Side-chain substitutions in a nanobody against an archaeal MoaD/ThiS family protein

The nanobody covered a surface where a helix of the target lies beside a strand and adjoining loops, presenting hydrophobic side chains among polar and charged ones. The target was a MoaD/ThiS family protein, or possibly one domain of it, from a Candidatus Bathyarchaeota archaeon.

Target sequence: MVRVRVRFIGTLRWATKMDETDLEVPEQTSIKDLLNRVFEMVDKEEDKSNAGQPQEFGRDMLILVNDVEVGLLKGFETILKDGDKVALIPTAHGG

Starting nanobody: QVQLQESGGGLVQAGGSLRLSCAASGNFSSLWRMGWYRQAPGKEREFVAAITYVGSTEYADSVKGRFTISRDNAKNTVYLQMNSLKPEDTAVYYCASNRGKYWGQGTQVTVSS

The two are predicted to dock like this:
């Protein structure tokens, strides 16, 4: 098992109801695996206040592992290591 | 507000193909998991396929190997490529987000024998 810290930046804090979380994951866990797990947990929570009209307009997400964008690594297939810090930053883009 | 708009339905002969599209708008977390359900006349709505923002997919057994779900995150659009269609695939196909928290209006797919 490895331990990683996930930080939610900007309006993602409202959507997830947390600033950050620590997770223990199997060795060889990818960013894809981690994010599916994190957002499946968020998706399963039913909350009437969360169903209101939030002002979150991110259509995309910047993903950093130890301050490095995953596009400079292996993208979604980037393998997490013990002590890794993952930051999720919503990006608003549009007219 | 989450909005889902399906397109691409129609009439096709058995063995043919169709590609459905679902254009979405809404919060990132509300659109994390997007997918397709279908409902034939007189039957309950059933799961077809789903895909997450990071590309993980799930398929109902009845469509595995014939249907392919994909997603363009830049456009917030999800696609369902339906090949080797059978009359049993005839249904209204609904785009949905987050396991059915939000629904589109549906698009008719009719497969003639």
């Amino acid at each position: 098992m490895v331990r990683v810290r996930v930080r939610f930046i900007g309006t993602l804090r409202w959507a997830t109801k947390m600033d950050e979380t620590d997770l223990e994951v199997p060795e060889q866990t990818s960013i894809k695996d981690l994010l599916n797990r994190v957002f499946e947990m968020v998706d399963k929570e039913e909350d009437k206040s969360n169903a209101g009209q939030p002002q979150e307009f991110g259509r995309d997400m910047l993903i950093l592992v130890n301050d490095v964008e995953v596009g400079l690594l292996k993208g979604f297939e980037t393998i997490l290591k013990d002590g890794d810090k993952v930051a999720l930053i919503p990006t608003a883009h549009g007219g | 507000q989450v909005q889902l708009q399906e397109s691409g339905g129609g009439l096709v002969q058995a063995g043919g193909s169709l590609r459905l599209s679902c254009a979405a708008s809404g919060n990132f977390s509300s659109l994390w998991r997007m997918g397709w359900y279908r409902q034939a006349p007189g039957k309950e709505r059933e799961f077809v396929a789903a895909i997450t923002y990071v590309g993980s997919t799930e398929y109902a057994d009845s469509v595995k190997g014939r249907f392919t779900i994909s997603r363009d995150n830049a456009k917030n659009t999800v696609y369902l490529q339906m090949n080797s269609l059978k009359p049993e695939d005839t249904a209204v196909y609904y785009c949905a987000s987050n396991r059915g928290k939000y629904w589109g209006q549906g698009t008719q797919v009719t497969v003639s024998s």

Residues are numbered sequentially along each chain, without an antibody numbering scheme. All structures here were predicted, and every outcome was computed from them rather than measured.

At the start, CDR1 of the nanobody laid Phe28 against the target's Phe39 and Met61, and Trp32 against its Leu35 and Phe39. In CDR2, Thr52 and Ser56 hydrogen-bonded to target Asn36, Tyr53 hydrogen-bonded to target Asp60, and Val54 rested on target Lys32, Leu35 and Phe76. In CDR3, Asn98 hydrogen-bonded to target Asp43, and Arg99 formed a salt bridge with target Glu40. Each step altered the working design, the best so far, and was compared with it.

The first step, S29W/Y53W, had a positive predicted effect. In CDR1, Ser29 had only grazed the target's Ala15, whereas tryptophan reached its Leu12, Phe39, Val42 and Phe57. Trp53 gave up the tyrosine's hydrogen bonds to target Asp60 and the Met61 backbone, but still lay against both and added Phe76. Burying more hydrophobic surface probably helped, although the credit could not be divided. Both tryptophans entered the working design.

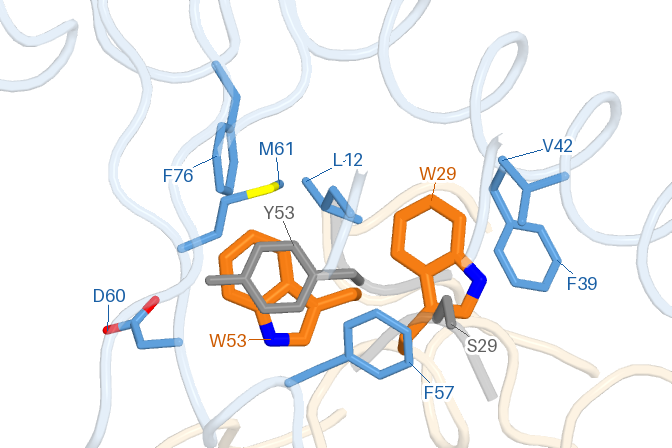
S29W/Y53W near target Leu12, Phe39, Met61 and Phe76, with old side chains gray, new ones orange and target residues blue. In every panel, a dashed line is a polar contact in that particular model; only those that persist from model to model count as bonds in the text.

N27S/F28V, both in CDR1, ranked higher and was adopted. Ser27 touched the target's Phe57 as asparagine had. Val28 lost the phenylalanine's contacts with target Phe57 and Pro90, but kept Arg59, Asp60, Met61 and a backbone hydrogen bond to Gly58. Meanwhile, the binder's Trp29 gained target Val38 and Met61, so the smaller neighbor may have let it settle more fully.

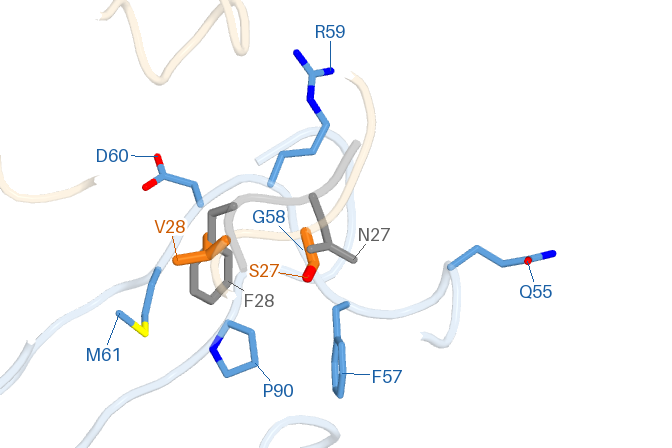
N27S/F28V beside target Phe57, Gly58, Arg59, Asp60 and Met61.

N98L was predicted to be harmful and was discarded. In CDR3, leucine lay against the target's Phe39, as asparagine by now did, while the binder's Trp53 lost contact with target Asp60. The contacts offered no clear explanation, but added hydrophobicity brought no benefit here.

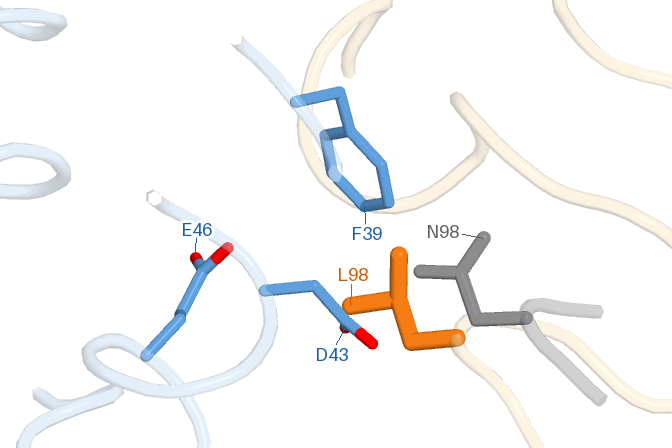
N98L with target Phe39, Asp43 and Glu46.

V28Y/W32M/S56E scored far below the working design, and no binding pose could be predicted with confidence. The binder's Trp32 had covered target Leu35, Asn36, Phe39 and Met61 and hydrogen-bonded to Asn36, a role a flexible methionine would struggle to fill. However, the step also enlarged Val28 and put a charge in place of Ser56, another partner of target Asn36, so the cause remained open.

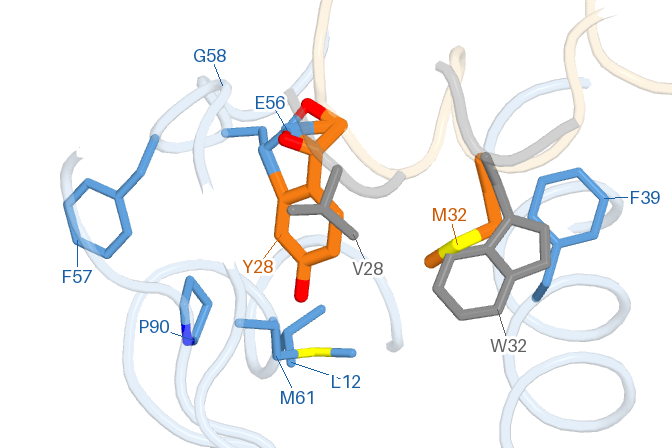
V28Y/W32M with target Leu12, Phe39, Phe57 and Met61.

The predicted effect of W29Y/V54I was strongly negative, again leaving no reliable pose. Trp29 had been lodged among the target's Leu12, Val38, Phe39, Met61 and Leu88, where a smaller ring bearing a hydroxyl might fit poorly. Isoleucine might also have crowded the place of Val54 against target Lys32, Leu35 and Phe76. Neither substitution was kept.

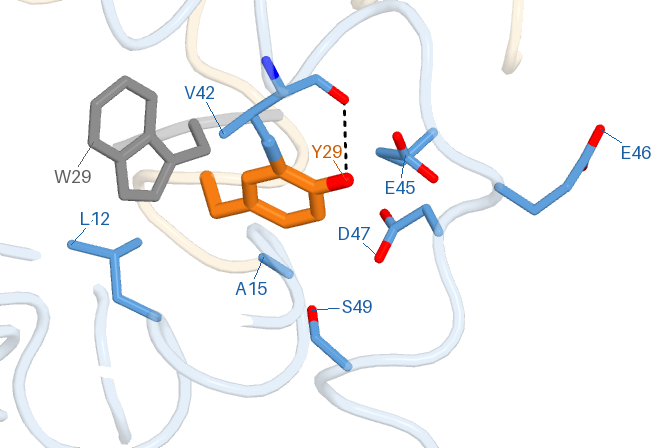
W29Y with target Leu12, Ala15 and Val42.

S56R was predicted to be highly deleterious, and this substitution alone left the pose uncertain. Serine had supplied a short hydrogen bond to the target's Asn36. Arginine was probably too long for that geometry, and it may have brought positive charge near the target's Lys32.

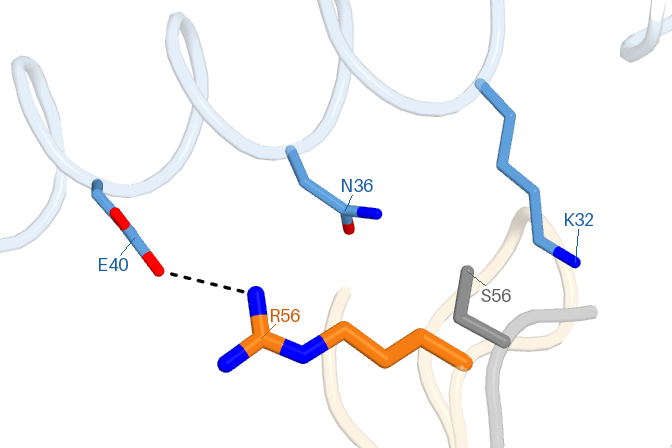
S56R near target Lys32, Asn36 and Glu40.

W29I/W53Y ranked lower and was set aside. Ile29 retained the target's Leu12 and Phe39 but did not reach Val38, Met61 or Leu88. Tyr53 recovered a hydrogen bond to target Asp60 while losing Met61 and Phe76, and the binder's Val28 also withdrew from target Arg59 and Met61. The new polar bond apparently did not repay the lost packing.

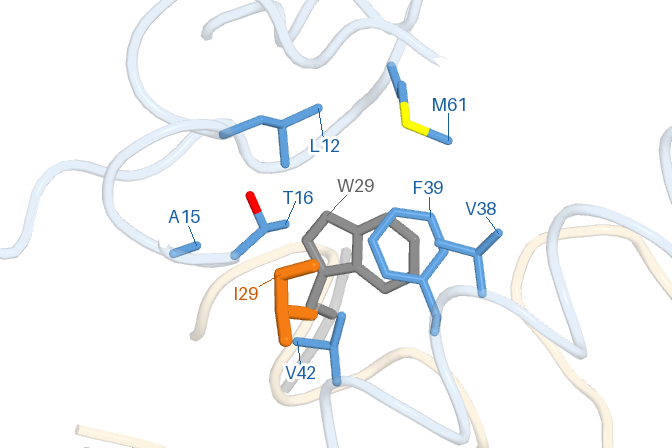
W29I among target Leu12, Val38, Phe39 and Met61.

For W32G/Y102A, the predicted effect was strongly negative, with no dependable model of the complex. Glycine removed the whole indole that had lain across the target's Leu35, Asn36, Phe39 and Met61. Tyr102 in CDR3 had no consistent target contact, making the tryptophan the likelier loss, although alanine could have disturbed the nanobody's own loop.

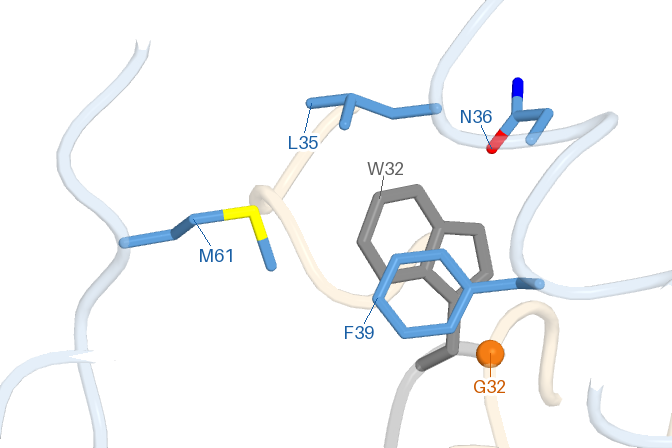
W32G with target Leu35, Asn36, Phe39 and Met61.

V28F/W29I/N98R scored below the working design. Arg98 formed a salt bridge with the target's Asp43, but the pose shifted. Phe28 lay on target Phe39 and Met61 and left Arg59 and Asp60, while Ile29 touched only target Leu12, Ala15 and Phe39. The binder's Trp32 also lost its hydrogen bond to target Asn36. Any gain from the charge pair seemed to be outweighed, and none of the substitutions was retained.

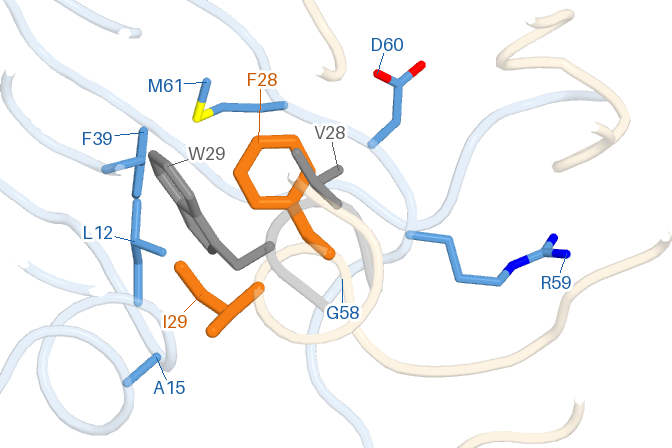
V28F/W29I with target Leu12, Ala15, Phe39 and Met61.

V28F/W29S/S56D was predicted to be very harmful and yielded no trustworthy pose. Serine could hardly fill the hydrophobic site that Trp29 occupied around the target's Leu12 and Phe39. The step also added bulk at binder position 28 and a negative charge at the contact with target Asn36, so the damage could not be assigned to one substitution.

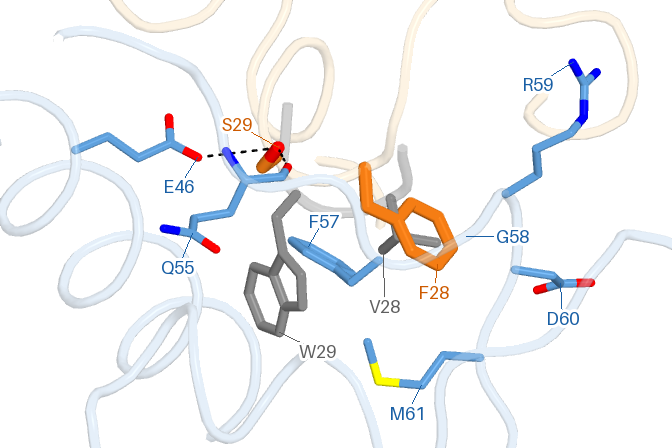
V28F/W29S with target Phe57, Gly58, Arg59 and Met61.

V54G ranked far lower, with the nanobody no longer confidently placed. Valine had fitted against the target's Lys32, Leu35 and Phe76. Glycine offered no side chain for this patch and would make CDR2 more flexible, and either change could account for the result.

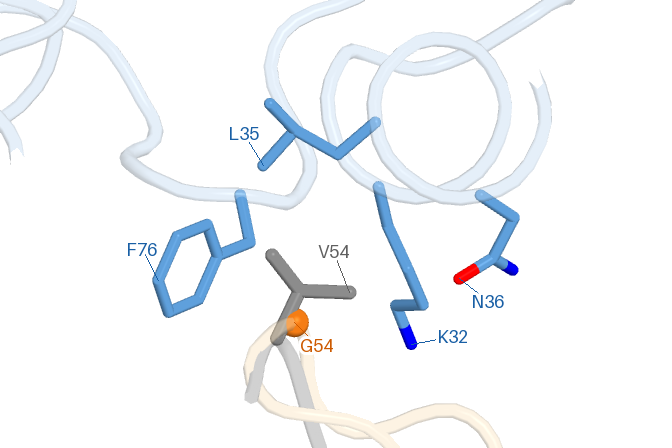
V54G beside target Lys32, Leu35, Asn36 and Phe76.

W29I/V54D/S56L was predicted to be severely deleterious, and its pose was unresolved. Besides shrinking Trp29, it put a carboxylate where valine had met the target's Leu35 and Phe76, and removed the hydroxyl that bonded to its Asn36. Earlier designs with Ile29 had kept a pose, which suggested that the CDR2 substitutions contributed.

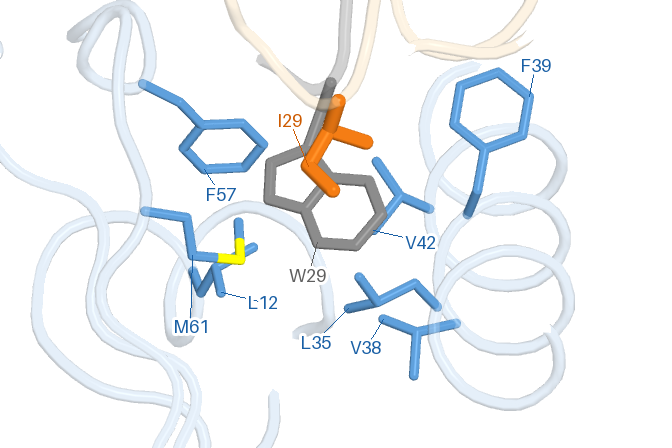
W29I with target Leu12, Val38, Phe39 and Met61.

N98D scored far below the working design. Asparagine had rested on the target's Phe39, whereas aspartate brought negative charge close to its Asp43 and Glu46. The binder's Thr52 also lost its hydrogen bond to target Asn36, and Trp32 left target Met61. Because the two side chains are almost the same size, repulsion was the most likely cause.

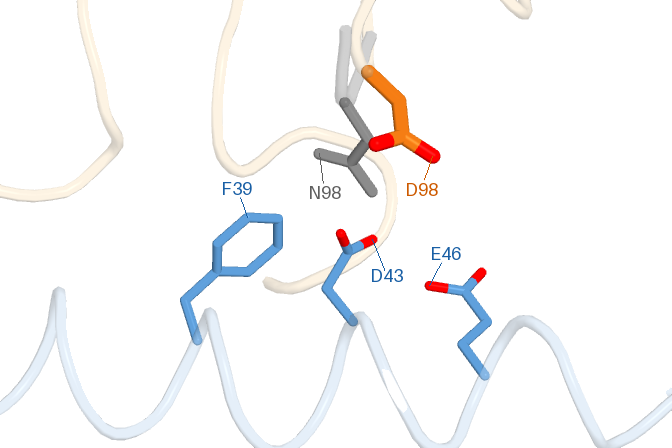
N98D near target Phe39, Asp43 and Glu46.

The predicted effect of W53Y/S56T was negative, and the working design stayed as it was. Thr56 preserved the hydrogen bond to the target's Asn36. Tyr53 hydrogen-bonded to target Asp60 and touched Phe76 but lost Met61, so the contacts pointed toward the smaller ring as the weakness.

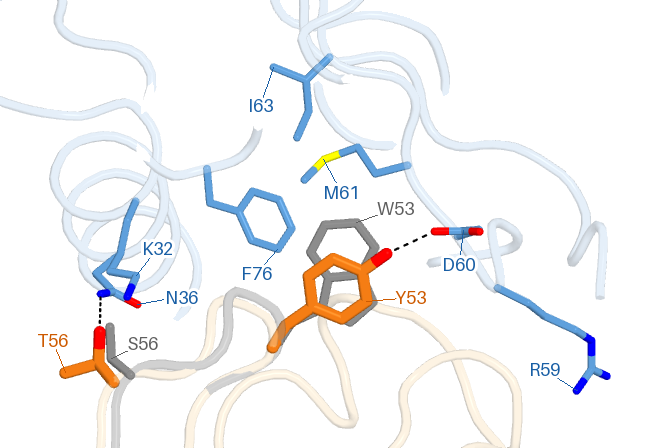
W53Y/S56T with target Asn36, Asp60, Met61 and Phe76.

S27T/S56T/Y102F was predicted to be helpful and became the working design. Binder residue 27 moved from the target's Phe57 to Gly58, Thr56 held the bond to target Asn36, and Phe102, like tyrosine, made no regular contact. The binder's Trp29 lost target Met61, and Trp53 lost target Asp60. These contacts did not explain the gain, but threonine was evidently acceptable at position 56.

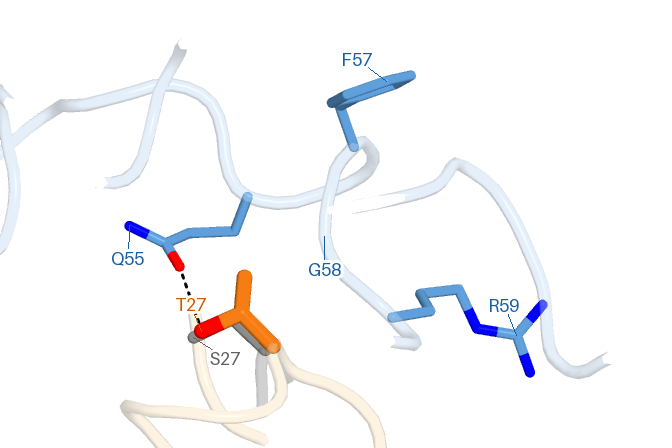
S27T beside target Gln55, Phe57, Gly58 and Arg59.

T27N, which restored the starting residue, ranked higher and was carried forward. Asparagine touched the target's Gly58 just as threonine had. Nearby, the binder's Val28 gained target Phe39, and Trp29 gained target Met61 and Leu88, although Trp32 lost its contact with target Leu35 and its hydrogen bond to Asn36. The benefit may have been indirect, through the seating of CDR1.

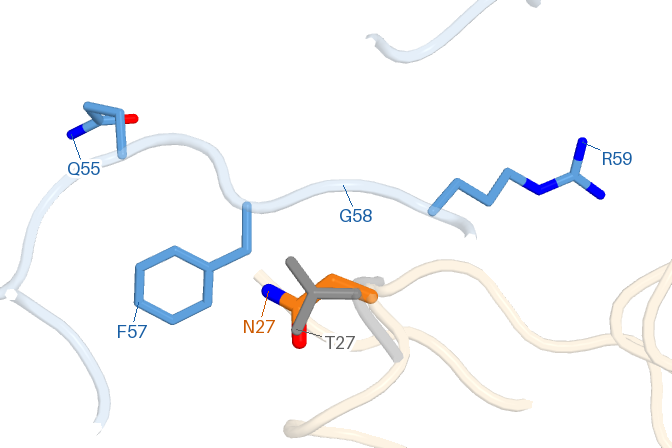
T27N beside target Gln55, Phe57, Gly58 and Arg59.

W53Y was predicted to be strongly deleterious and was rejected. Tryptophan had by now spanned the target's Phe39, Met61, Ile63 and Phe76. Tyrosine hydrogen-bonded to target Asp60 and the Met61 backbone but, of those four residues, kept only Met61. The binder's Trp32 regained contacts, while Val28 and Trp29 lost some. Made alone, this substitution supported the inference that broad hydrophobic coverage mattered more here than hydrogen bonds.

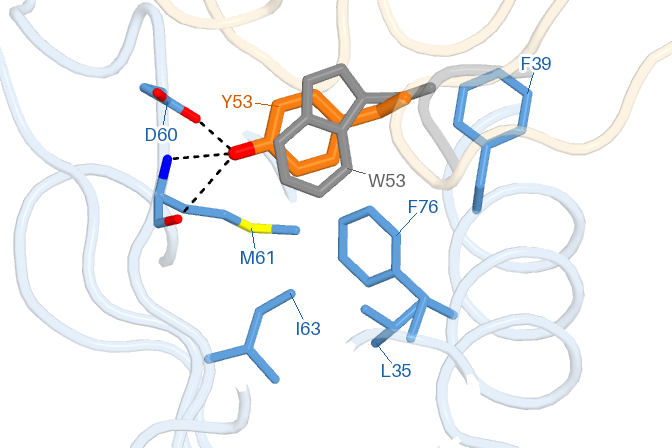
W53Y with target Phe39, Asp60, Met61, Ile63 and Phe76.

The best design was therefore the one obtained with T27N. It differed from the start by F28V/S29W/Y53W/S56T/Y102F, ranked far higher, and had a confidently predicted interface.

Final nanobody: QVQLQESGGGLVQAGGSLRLSCAASGNVWSLWRMGWYRQAPGKEREFVAAITWVGTTEYADSVKGRFTISRDNAKNTVYLQMNSLKPEDTAVYYCASNRGKFWGQGTQVTVSS

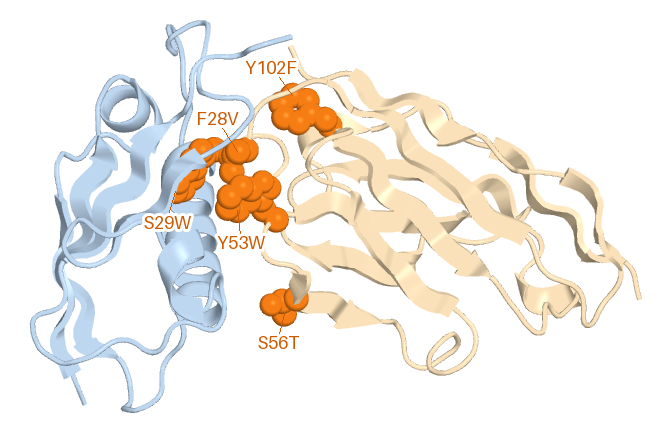
The final complex, with the target pale blue, the binder pale orange and side chains that differ from the start shown as orange spheres.

The predictions favored a binder that covers the hydrophobic surface around the target's Phe39 and Met61 with two tryptophans. Trp29 extended toward target Leu12, Val38, Val42 and Leu88, and Trp53 toward target Ile63 and Phe76. Every design that shrank either one ranked lower, although only position 53 was tested alone. Trp32 also lay on target Phe39 and appeared worth keeping. Compact hydrophobic residues suited the flanks, with Val28 beside the target's Gly58 to Met61 and Val54 on its Leu35 and Phe76.

Around this core, the predictions favored Asn27 over threonine, small hydroxyl residues at binder positions 52 and 56 for target Asn36, and asparagine at position 98. In the final model, the binder's Arg99 paired with target Glu40, and its Lys101 with target Asp43 and Asp47. The choices to avoid were tyrosine at binder position 53, glycine at 54, a long charged side chain at 56, and leucine or especially aspartate at 98, beside the target's acidic edge.